Researcher: The target is a Neisseria protein with a putative thioesterase domain, and the site is a patch of strands bordered by loops and a helix.

Target sequence: MNPETLQDFLHTHIPATALLDLSVLETTADQTVLFAPHAPNRNHKNTAFGGSIALAATVGGWATVYLHCPESDGNIVIQEGTTRYLRPARGDLTIITRSPPAEEWQKLKTMFERHKKGKIALQTEIYSENELAAVFDGRFVVLG

Starting minibinder, 83 residues: SRDRERLERQLEVLEIRGRVAKRQAAQLQMSEGVKQAVAEVQRQLASTRRKGEAGDDPKPLLEELEGIAEELGALEAEIERAQ

The predicted pose of the binder on its target:
């Protein structure tokens, strides 16, 4: 799925992504990259709002599962998410979710086929001004 | 090391931004000058990555990336204005 198609899908089915002006920059087997501009996602101190960071990271993980596991038909929920805020983010956000090794996808797919439920842990990094601003760890569940 | 990890992370982010800028400049049919400038940024990133892989000191490489990031940022702003 190309970035433009995924972006339209996210905006349509997860309207909050459109409200934050979240866009999709790249969708490869190795990673899914999102972008969030600073202005609509800032707090009154003119740094990125922590809620926007967590939302964008959650969407990054969700989209990564969606792209690797189309058989889920979008029946994906986050079970647990933890955001560690490392430094103030003063610019636009680049949100990078890297694919875990292929074995993790195979475990997810096997469990999903056998039990109509599979789990995967993903990590998302959030950059601002080319510096790492936050790290998000998410556990996602695919339901049959 | 911390500096080497930071170098790899910054290279990765800038390489993503460069690929996106190239695609957008092509889609918008921007001037040959803009396309050439984006291509030059990509060549500079590739050169910096090769130096890092060869084991060169990451500190001056991080300084190179600051200049590349400024140039790419200016190109990105120009591309955005064309949309």
């Amino acid at each position: 799925m190309n970035p433009e198609t995924l972006q339209d899908f996210l905006h349509t089915h997860i309207p909050a992504t459109a409200l934050l002006d979240l866009s999709v920059l790249e969708t490869t087997a190795d990673q899914t990259v999102l972008f969030a501009p600073h202005a609509p996602n800032r707090n009154h101190k003119n740094t990125a709002f922590g809620g926007s960071i967590a939302l964008a990271a959650t969407v990054g993980g969700w989209a990564t599962v969606y792209l690797h596991c189309p058989e889920s038909d979008g029946n994906i929920v986050i079970q647990e998410g933890t955001t560690r805020y490392l430094r103030p983010a003063r610019g636009d956000l680049t949100i990078i979710t890297r694919s875990p090794p292929a074995e993790e996808w195979q475990k997810l797919k096997t469990m999903f086929e056998r039990h109509k439920k599979g789990k995967i842990a993903l990590q998302t990094e959030i950059y601002s001004e080319n510096e790492l601003a936050a790290v998000f760890d998410g556990r996602f569940v695919v339901l049959g | 090391s911390r500096d080497r990890e930071r170098l790899e992370r910054q290279l990765e982010v800038l390489e993503i931004r460069g690929r996106v800028a190239k695609r957008q400049a092509a889609q918008l049919q921007m001037s040959e000058g803009v396309k050439q400038a984006v291509a030059e940024v990509q060549r500079q990133l590739a050169s910096t990555r090769r130096k890092g892989e060869a084991g060169d000191d990451p500190k001056p490489l991080l300084e190179e990336l600051e200049g590349i990031a400024e140039e790419l940022g200016a190109l990105e702003a120009e591309i955005e204005r064309a949309q």

How do they meet?

Modeller: The structures and outcomes here are all computed, with no binding measurements behind them. The binder's first helix lies across the site. Its Val13, Ile16 and Val20 rest against the target's Tyr127, Val33, Ile96 and Leu25, with salt bridges and hydrogen bonds around them. Each step mutates the incumbent, the best binder so far, and is judged against it.

Researcher: Is Q10A with E80K bad news for binding?

Modeller: No, it's predicted to be good news, and both mutations are kept. Binder Gln10 hydrogen-bonds to target Glu131, whereas alanine only grazes target Asn130. Binder Arg9 gains a hydrogen bond to target Tyr127. Position 80, on the third helix, has no lasting contact before or after, but the two effects can't be separated.

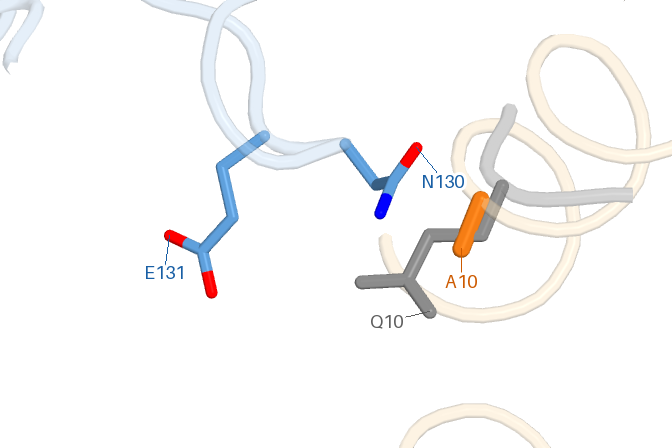
Q10A, with the old side chain gray, the new one orange, and target Asn130 and Glu131 blue. In every panel, a dashed line is a polar contact in that particular model; the description keeps to bonds found in a majority of the models.

Researcher: Should I expect R17T with R19K to boost binding?

Modeller: No, expect a steep decline. Binder Arg17 hydrogen-bonds to target Asn130, and Arg19 forms a salt bridge with target Glu26. The variant can't be placed reliably on the target. Lysine keeps the charge, so lost reach or hydrogen bonding at either position may be responsible.

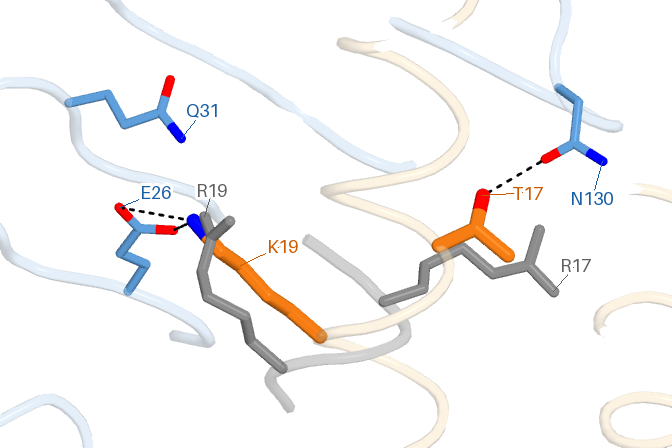
R17T and R19K with target Glu26, Gln31 and Asn130.

Researcher: Would R6Y with A10L tighten or loosen the grip?

Modeller: Loosen it greatly, in the prediction, leaving no dependable pose. Tyrosine can't reproduce binder Arg6's salt bridge to target Glu131, and leucine may crowd the target's Asn130 loop, which alanine just brushes.

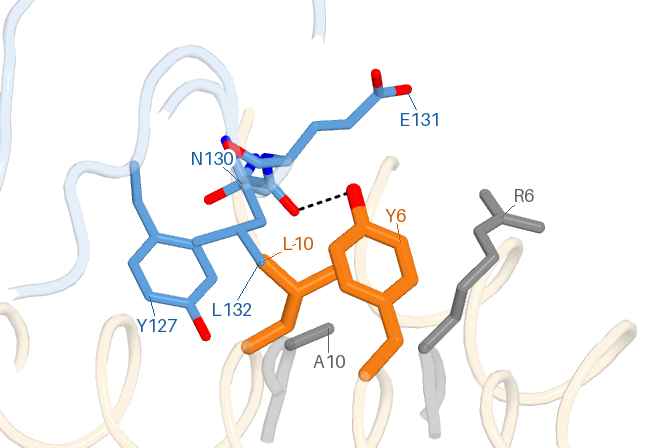
R6Y and A10L with target Tyr127, Asn130, Glu131 and Leu132.

Researcher: Is R17S an upgrade over the incumbent?

Modeller: No, it's a predicted downgrade. Binder Arg17's hydrogen bond to target Asn130 disappears, and serine, probably too short, finds no regular partner. A new hydrogen bond from binder Gln27 to target Glu4 doesn't make up for it.

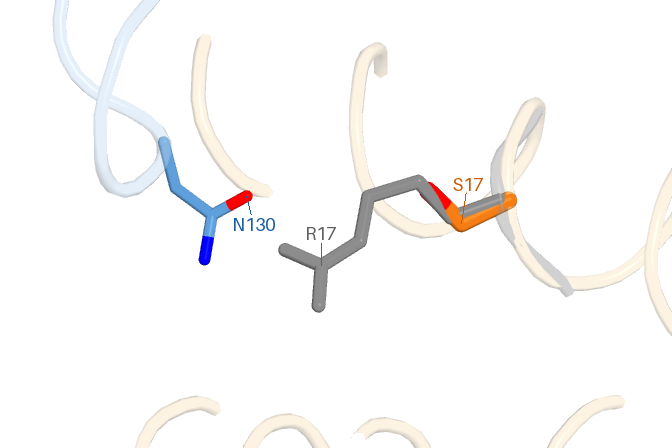
R17S with target Asn130.

Researcher: Is I16L bad news for binding?

Modeller: Yes, it's modelled as bad news. Binder Ile16 touches target Val33 and Ile96, while leucine keeps only Val33. The salt bridge from binder Arg9 to target Glu125 also goes. The side chains are the same size, which suggests that isoleucine's branching fits these strands better.

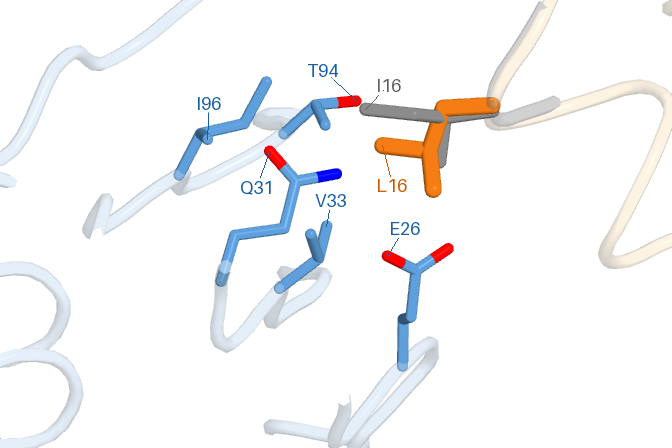
I16L with target Val33, Ile96 and their neighbours.

Researcher: Should I expect a boost from R9Q?

Modeller: Yes, a boost is predicted, and this becomes the incumbent. Glutamine gives up arginine's salt bridge to target Glu125 and hydrogen bond to Tyr127, but still lies against target Tyr127 and Leu132 and bonds to the latter's backbone. Binder Ala10 gains a backbone-to-backbone hydrogen bond with target Asn130, and binder Arg23 meets target Pro3. The shorter side chain may let the helix settle closer.

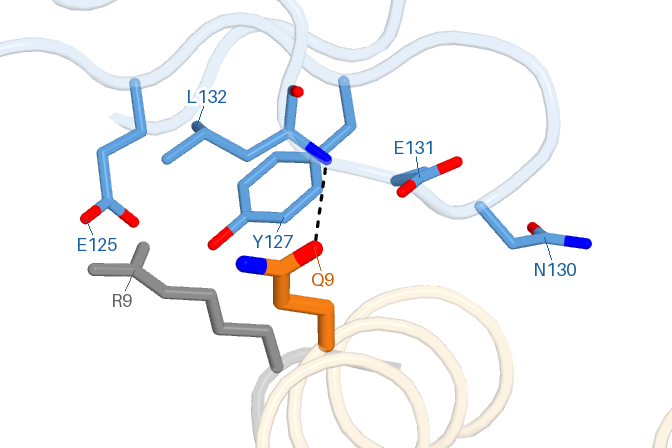
R9Q with target Glu125, Tyr127, Asn130 and Leu132.

Researcher: Would R19Y tighten or loosen the hold?

Modeller: Loosen it sharply, by the prediction, with no trustworthy placement. Tyrosine lacks the charge for binder Arg19's salt bridge to target Glu26, which probably helps hold the helix in this orientation.

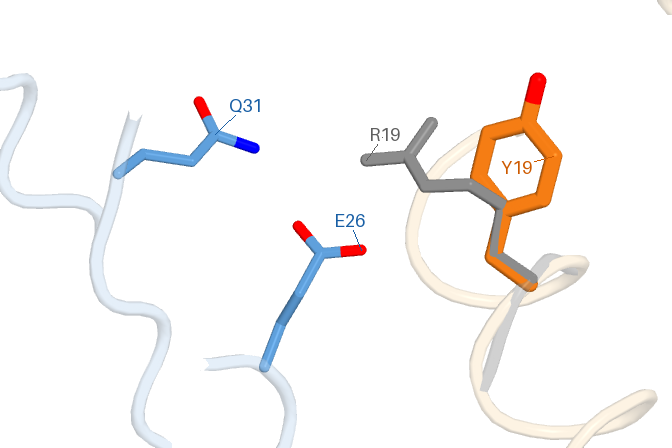
R19Y laid onto the earlier pose, with target Glu26 and Gln31.

Researcher: Is I16N with R19A an upgrade?

Modeller: No, it's computed as a sideways move, so the incumbent stays. Binder Ile16's packing against target Val33 and Ile96 is gone, as is Arg19's bridge to target Glu26. The binder adopts a different pose, with both new residues against target Asn130, so this says little about whether the original pose tolerates either mutation.

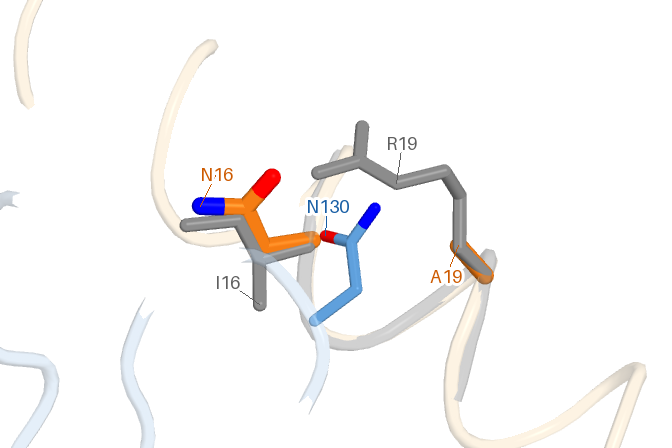
I16N and R19A with target Asn130, the old binder laid onto the new pose.

Researcher: Is L14Y with I16N bad news?

Modeller: Yes, very bad news for predicted binding, and no clear pose emerges. Binder Leu14 sits against target Asn130, where tyrosine may be too bulky. Asparagine puts a polar group where Ile16 covers the target's hydrophobic Val33 and Ile96. Either could be the cause.

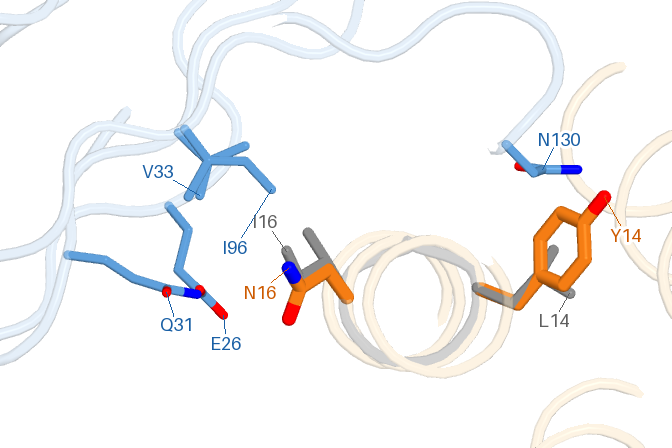
L14Y and I16N laid onto the earlier pose, with target Val33, Ile96 and Asn130.

Researcher: Should I expect E12N with I16Y to boost binding?

Modeller: No, expect a large decline, with the placement uncertain. Neutral asparagine can't keep binder Glu12's salt bridge to target Arg98, although it removes a like charge near target Glu125. Tyrosine may also overfill Ile16's space against target Val33 and Ile96.

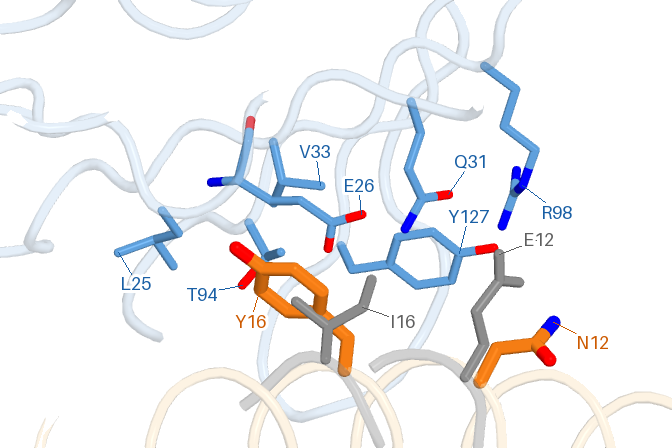
E12N and I16Y with target Val33, Arg98, Tyr127 and nearby residues.

Researcher: Would R23L with A69N tighten or loosen the grip?

Modeller: The modelled grip is far looser, and the pose unresolved. Binder Arg23 touches target Pro3, pairs with Glu4 and hydrogen-bonds to the backbone of Leu25. Leucine can make neither polar interaction. Binder Ala69, on the third helix, only skims target Asn130, but its replacement may contribute too.

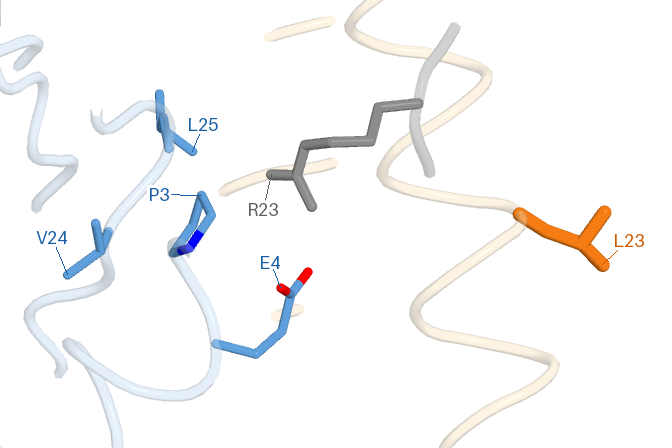
R23L laid onto the earlier pose, with target Pro3, Glu4, Val24 and Leu25.

Researcher: Is R2D with Q27A an upgrade over the incumbent?

Modeller: No, a downgrade is predicted. Binder Arg2 loses its salt bridge to target Glu131, which aspartate would tend to repel, and Gln27 loses its faint contact with target Glu4. Neither replacement engages the target consistently, and binder Arg23 comes away from target Pro3.

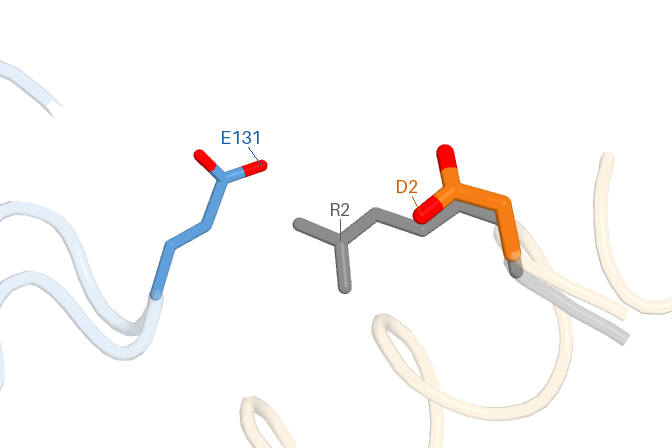
R2D with target Glu131.

Researcher: Is R19T bad news for binding?

Modeller: Yes, the prediction is much worse. Threonine makes no stable contact where binder Arg19 pairs with target Glu26. As a lone mutation, it supports the inference that this pose needs a long, positive side chain there.

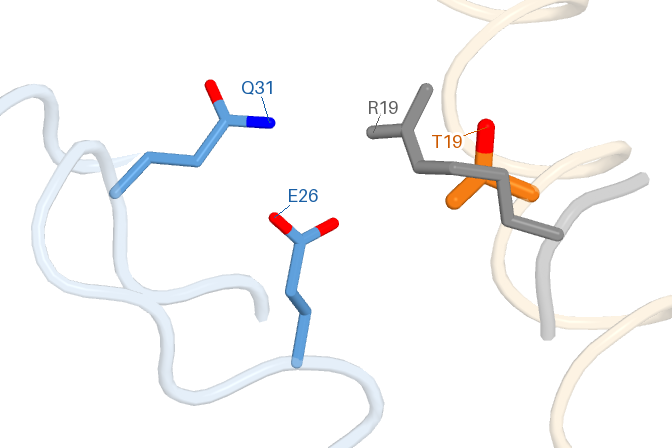
R19T with target Glu26 and Gln31.

Researcher: Should I expect R17P to boost binding?

Modeller: No, expect a severe decline, with no convincing pose. Proline can't supply binder Arg17's hydrogen bond to target Asn130. It also lacks a backbone amide hydrogen, so it probably distorts the helix that carries the interface.

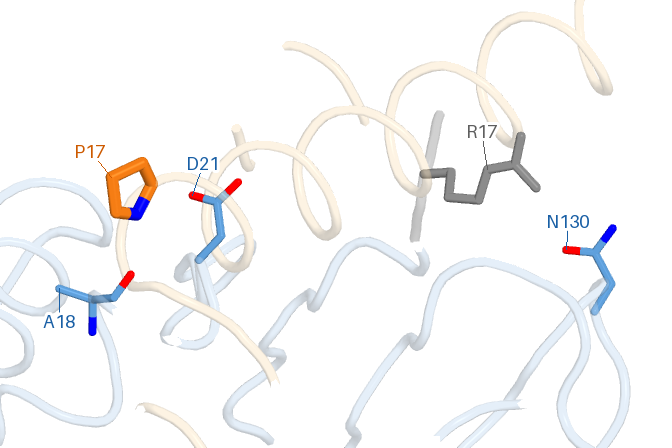
R17P laid onto the earlier pose, with target Ala18, Asp21 and Asn130.

Researcher: Would Q9E with R23Y tighten or loosen the hold?

Modeller: Loosen it a great deal, as modelled, and the binder's position becomes unclear. Binder Gln9 lies against target Tyr127 and Leu132 and bonds to the latter's backbone. Glutamate has no side-chain hydrogen to donate and brings negative charge to an acidic area. Tyrosine, meanwhile, forfeits binder Arg23's bridge to target Glu4. Both could hurt.

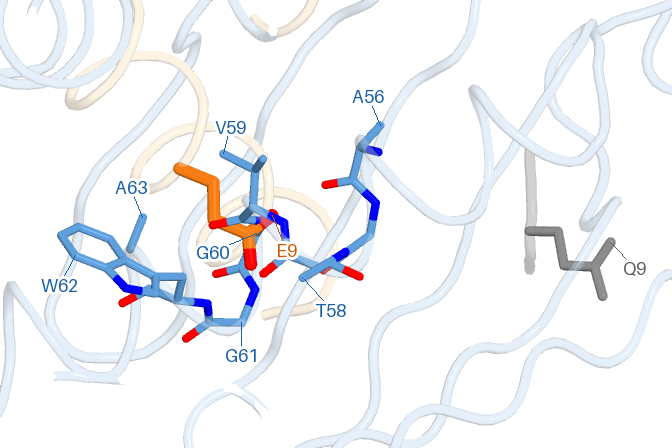
Q9E laid onto the earlier pose, with target Ala56 through Ala63.

Researcher: Is V13L with I16K an upgrade?

Modeller: No, it's predicted to be a major downgrade, with no settled pose. Binder Val13 fits against target Tyr127 and Asn130, where the larger leucine may lack room. Lysine brings a charge to where binder Ile16 covers the target's hydrophobic Val33 and Ile96, and burying it there is probably costly. Neither mutation can be singled out.

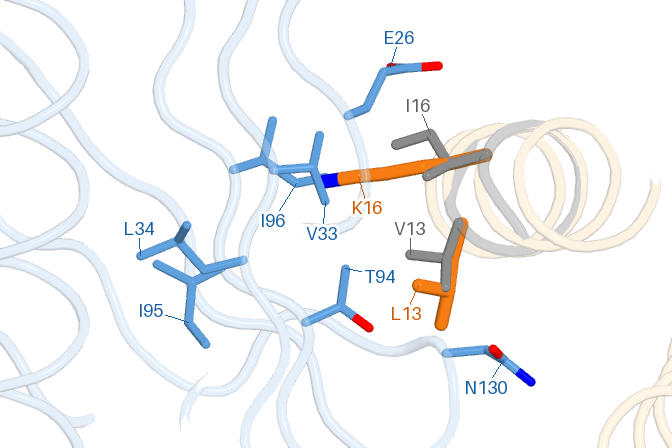
V13L and I16K laid onto the earlier pose, with target Val33, Thr94, Ile96, Asn130 and nearby residues.

Researcher: Is V20A with A69S bad news for binding?

Modeller: No, it's good news in the prediction, and both carry forward. Binder Ala20 touches target Leu25 as valine does, while Ser69 turns a glancing contact with target Asn130 into a hydrogen bond. Binder Val13 now meets target Thr94, Gln27 rests against target Glu4, and Lys80 pairs with target Asp21. Binder Gln9 loses its contacts with target Leu132, and Ala10 its backbone bond to target Asn130. This suggests a small reseating, which either mutation might drive.

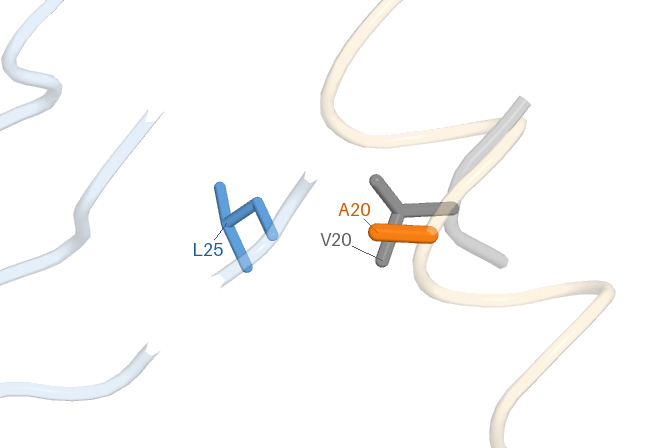
V20A with target Leu25.

Researcher: Should I expect R17H with G52A to boost binding?

Modeller: Yes, a boost is expected, and both mutations are kept. Binder Arg17's hydrogen bond to target Asn130 goes, but histidine lies against target Leu25 and Phe35 and hydrogen-bonds to Thr94. Binder Gln9 also regains its bond to the backbone of target Leu132. A compact ring with polar nitrogens seems to suit this partly hydrophobic spot, offering packing that serine and threonine are probably too small to provide. Binder position 52, on the second helix, has no lasting target contact as either residue, but alanine may stabilize that helix, so histidine can't take sole credit.

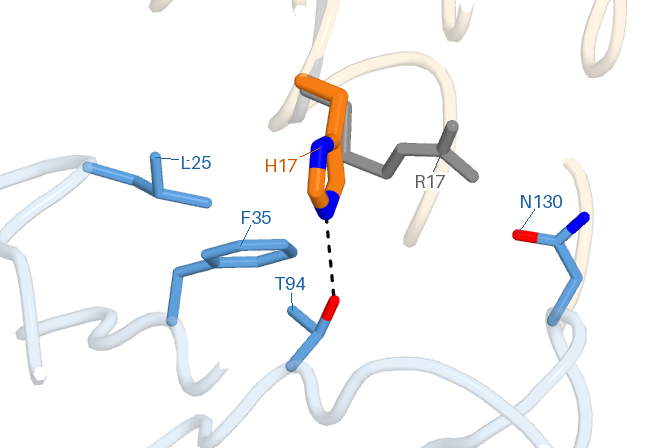
R17H with target Leu25, Phe35, Thr94 and Asn130.

Researcher: Which variant is best overall?

Modeller: That last one, which carries R9Q, Q10A, R17H, V20A, G52A, A69S and E80K. Its predicted binding is far better than the starting design's, and its interface is modelled with confidence.

Final sequence: SRDRERLEQALEVLEIHGRAAKRQAAQLQMSEGVKQAVAEVQRQLASTRRKAEAGDDPKPLLEELEGISEELGALEAEIKRAQ

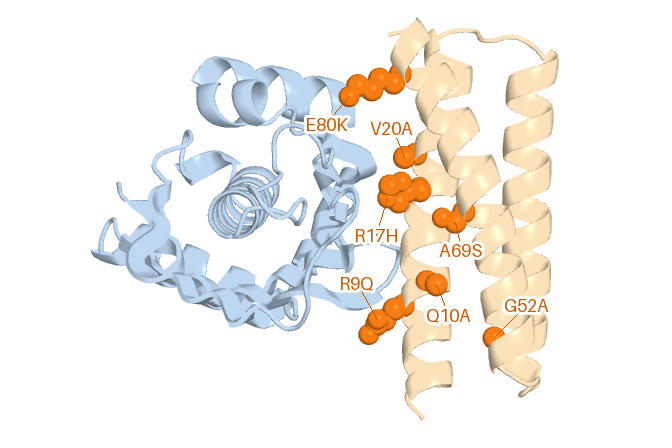
The whole final complex, with the target pale blue, the binder pale orange, and the side chains that differ from the start as orange spheres.

Researcher: So what does this target want from a binder?

Modeller: The predictions favor a helix with compact side chains along the middle of its binding face. Binder Val13 fits against target Thr94, Tyr127 and Asn130, Ile16 against target Leu25, Val33 and Ile96, and Ala20 against target Leu25. Binder His17 combines packing with a hydrogen bond.

Around that core, they favor matched charges: binder Arg19 for target Glu26, Arg23 for target Glu4, Arg2 for target Glu131, and Glu12 for target Arg98. The case is clearest for Arg19, since the others change only alongside a second mutation. Not every salt bridge is worth keeping, though, as neutral glutamine beats arginine at binder position 9. The best variant also keeps small residues beside target Asn130, binder Ala10 and Ser69, and reaches target Asp21 with Lys80.

The predictions argue against removing binder Arg19, putting serine or proline at 17, or replacing Ile16, even with leucine. On the less direct evidence of paired mutations, they also discourage extra bulk at binder positions 10, 13 and 14, and negative charge at 2 or 9, near the target's glutamates.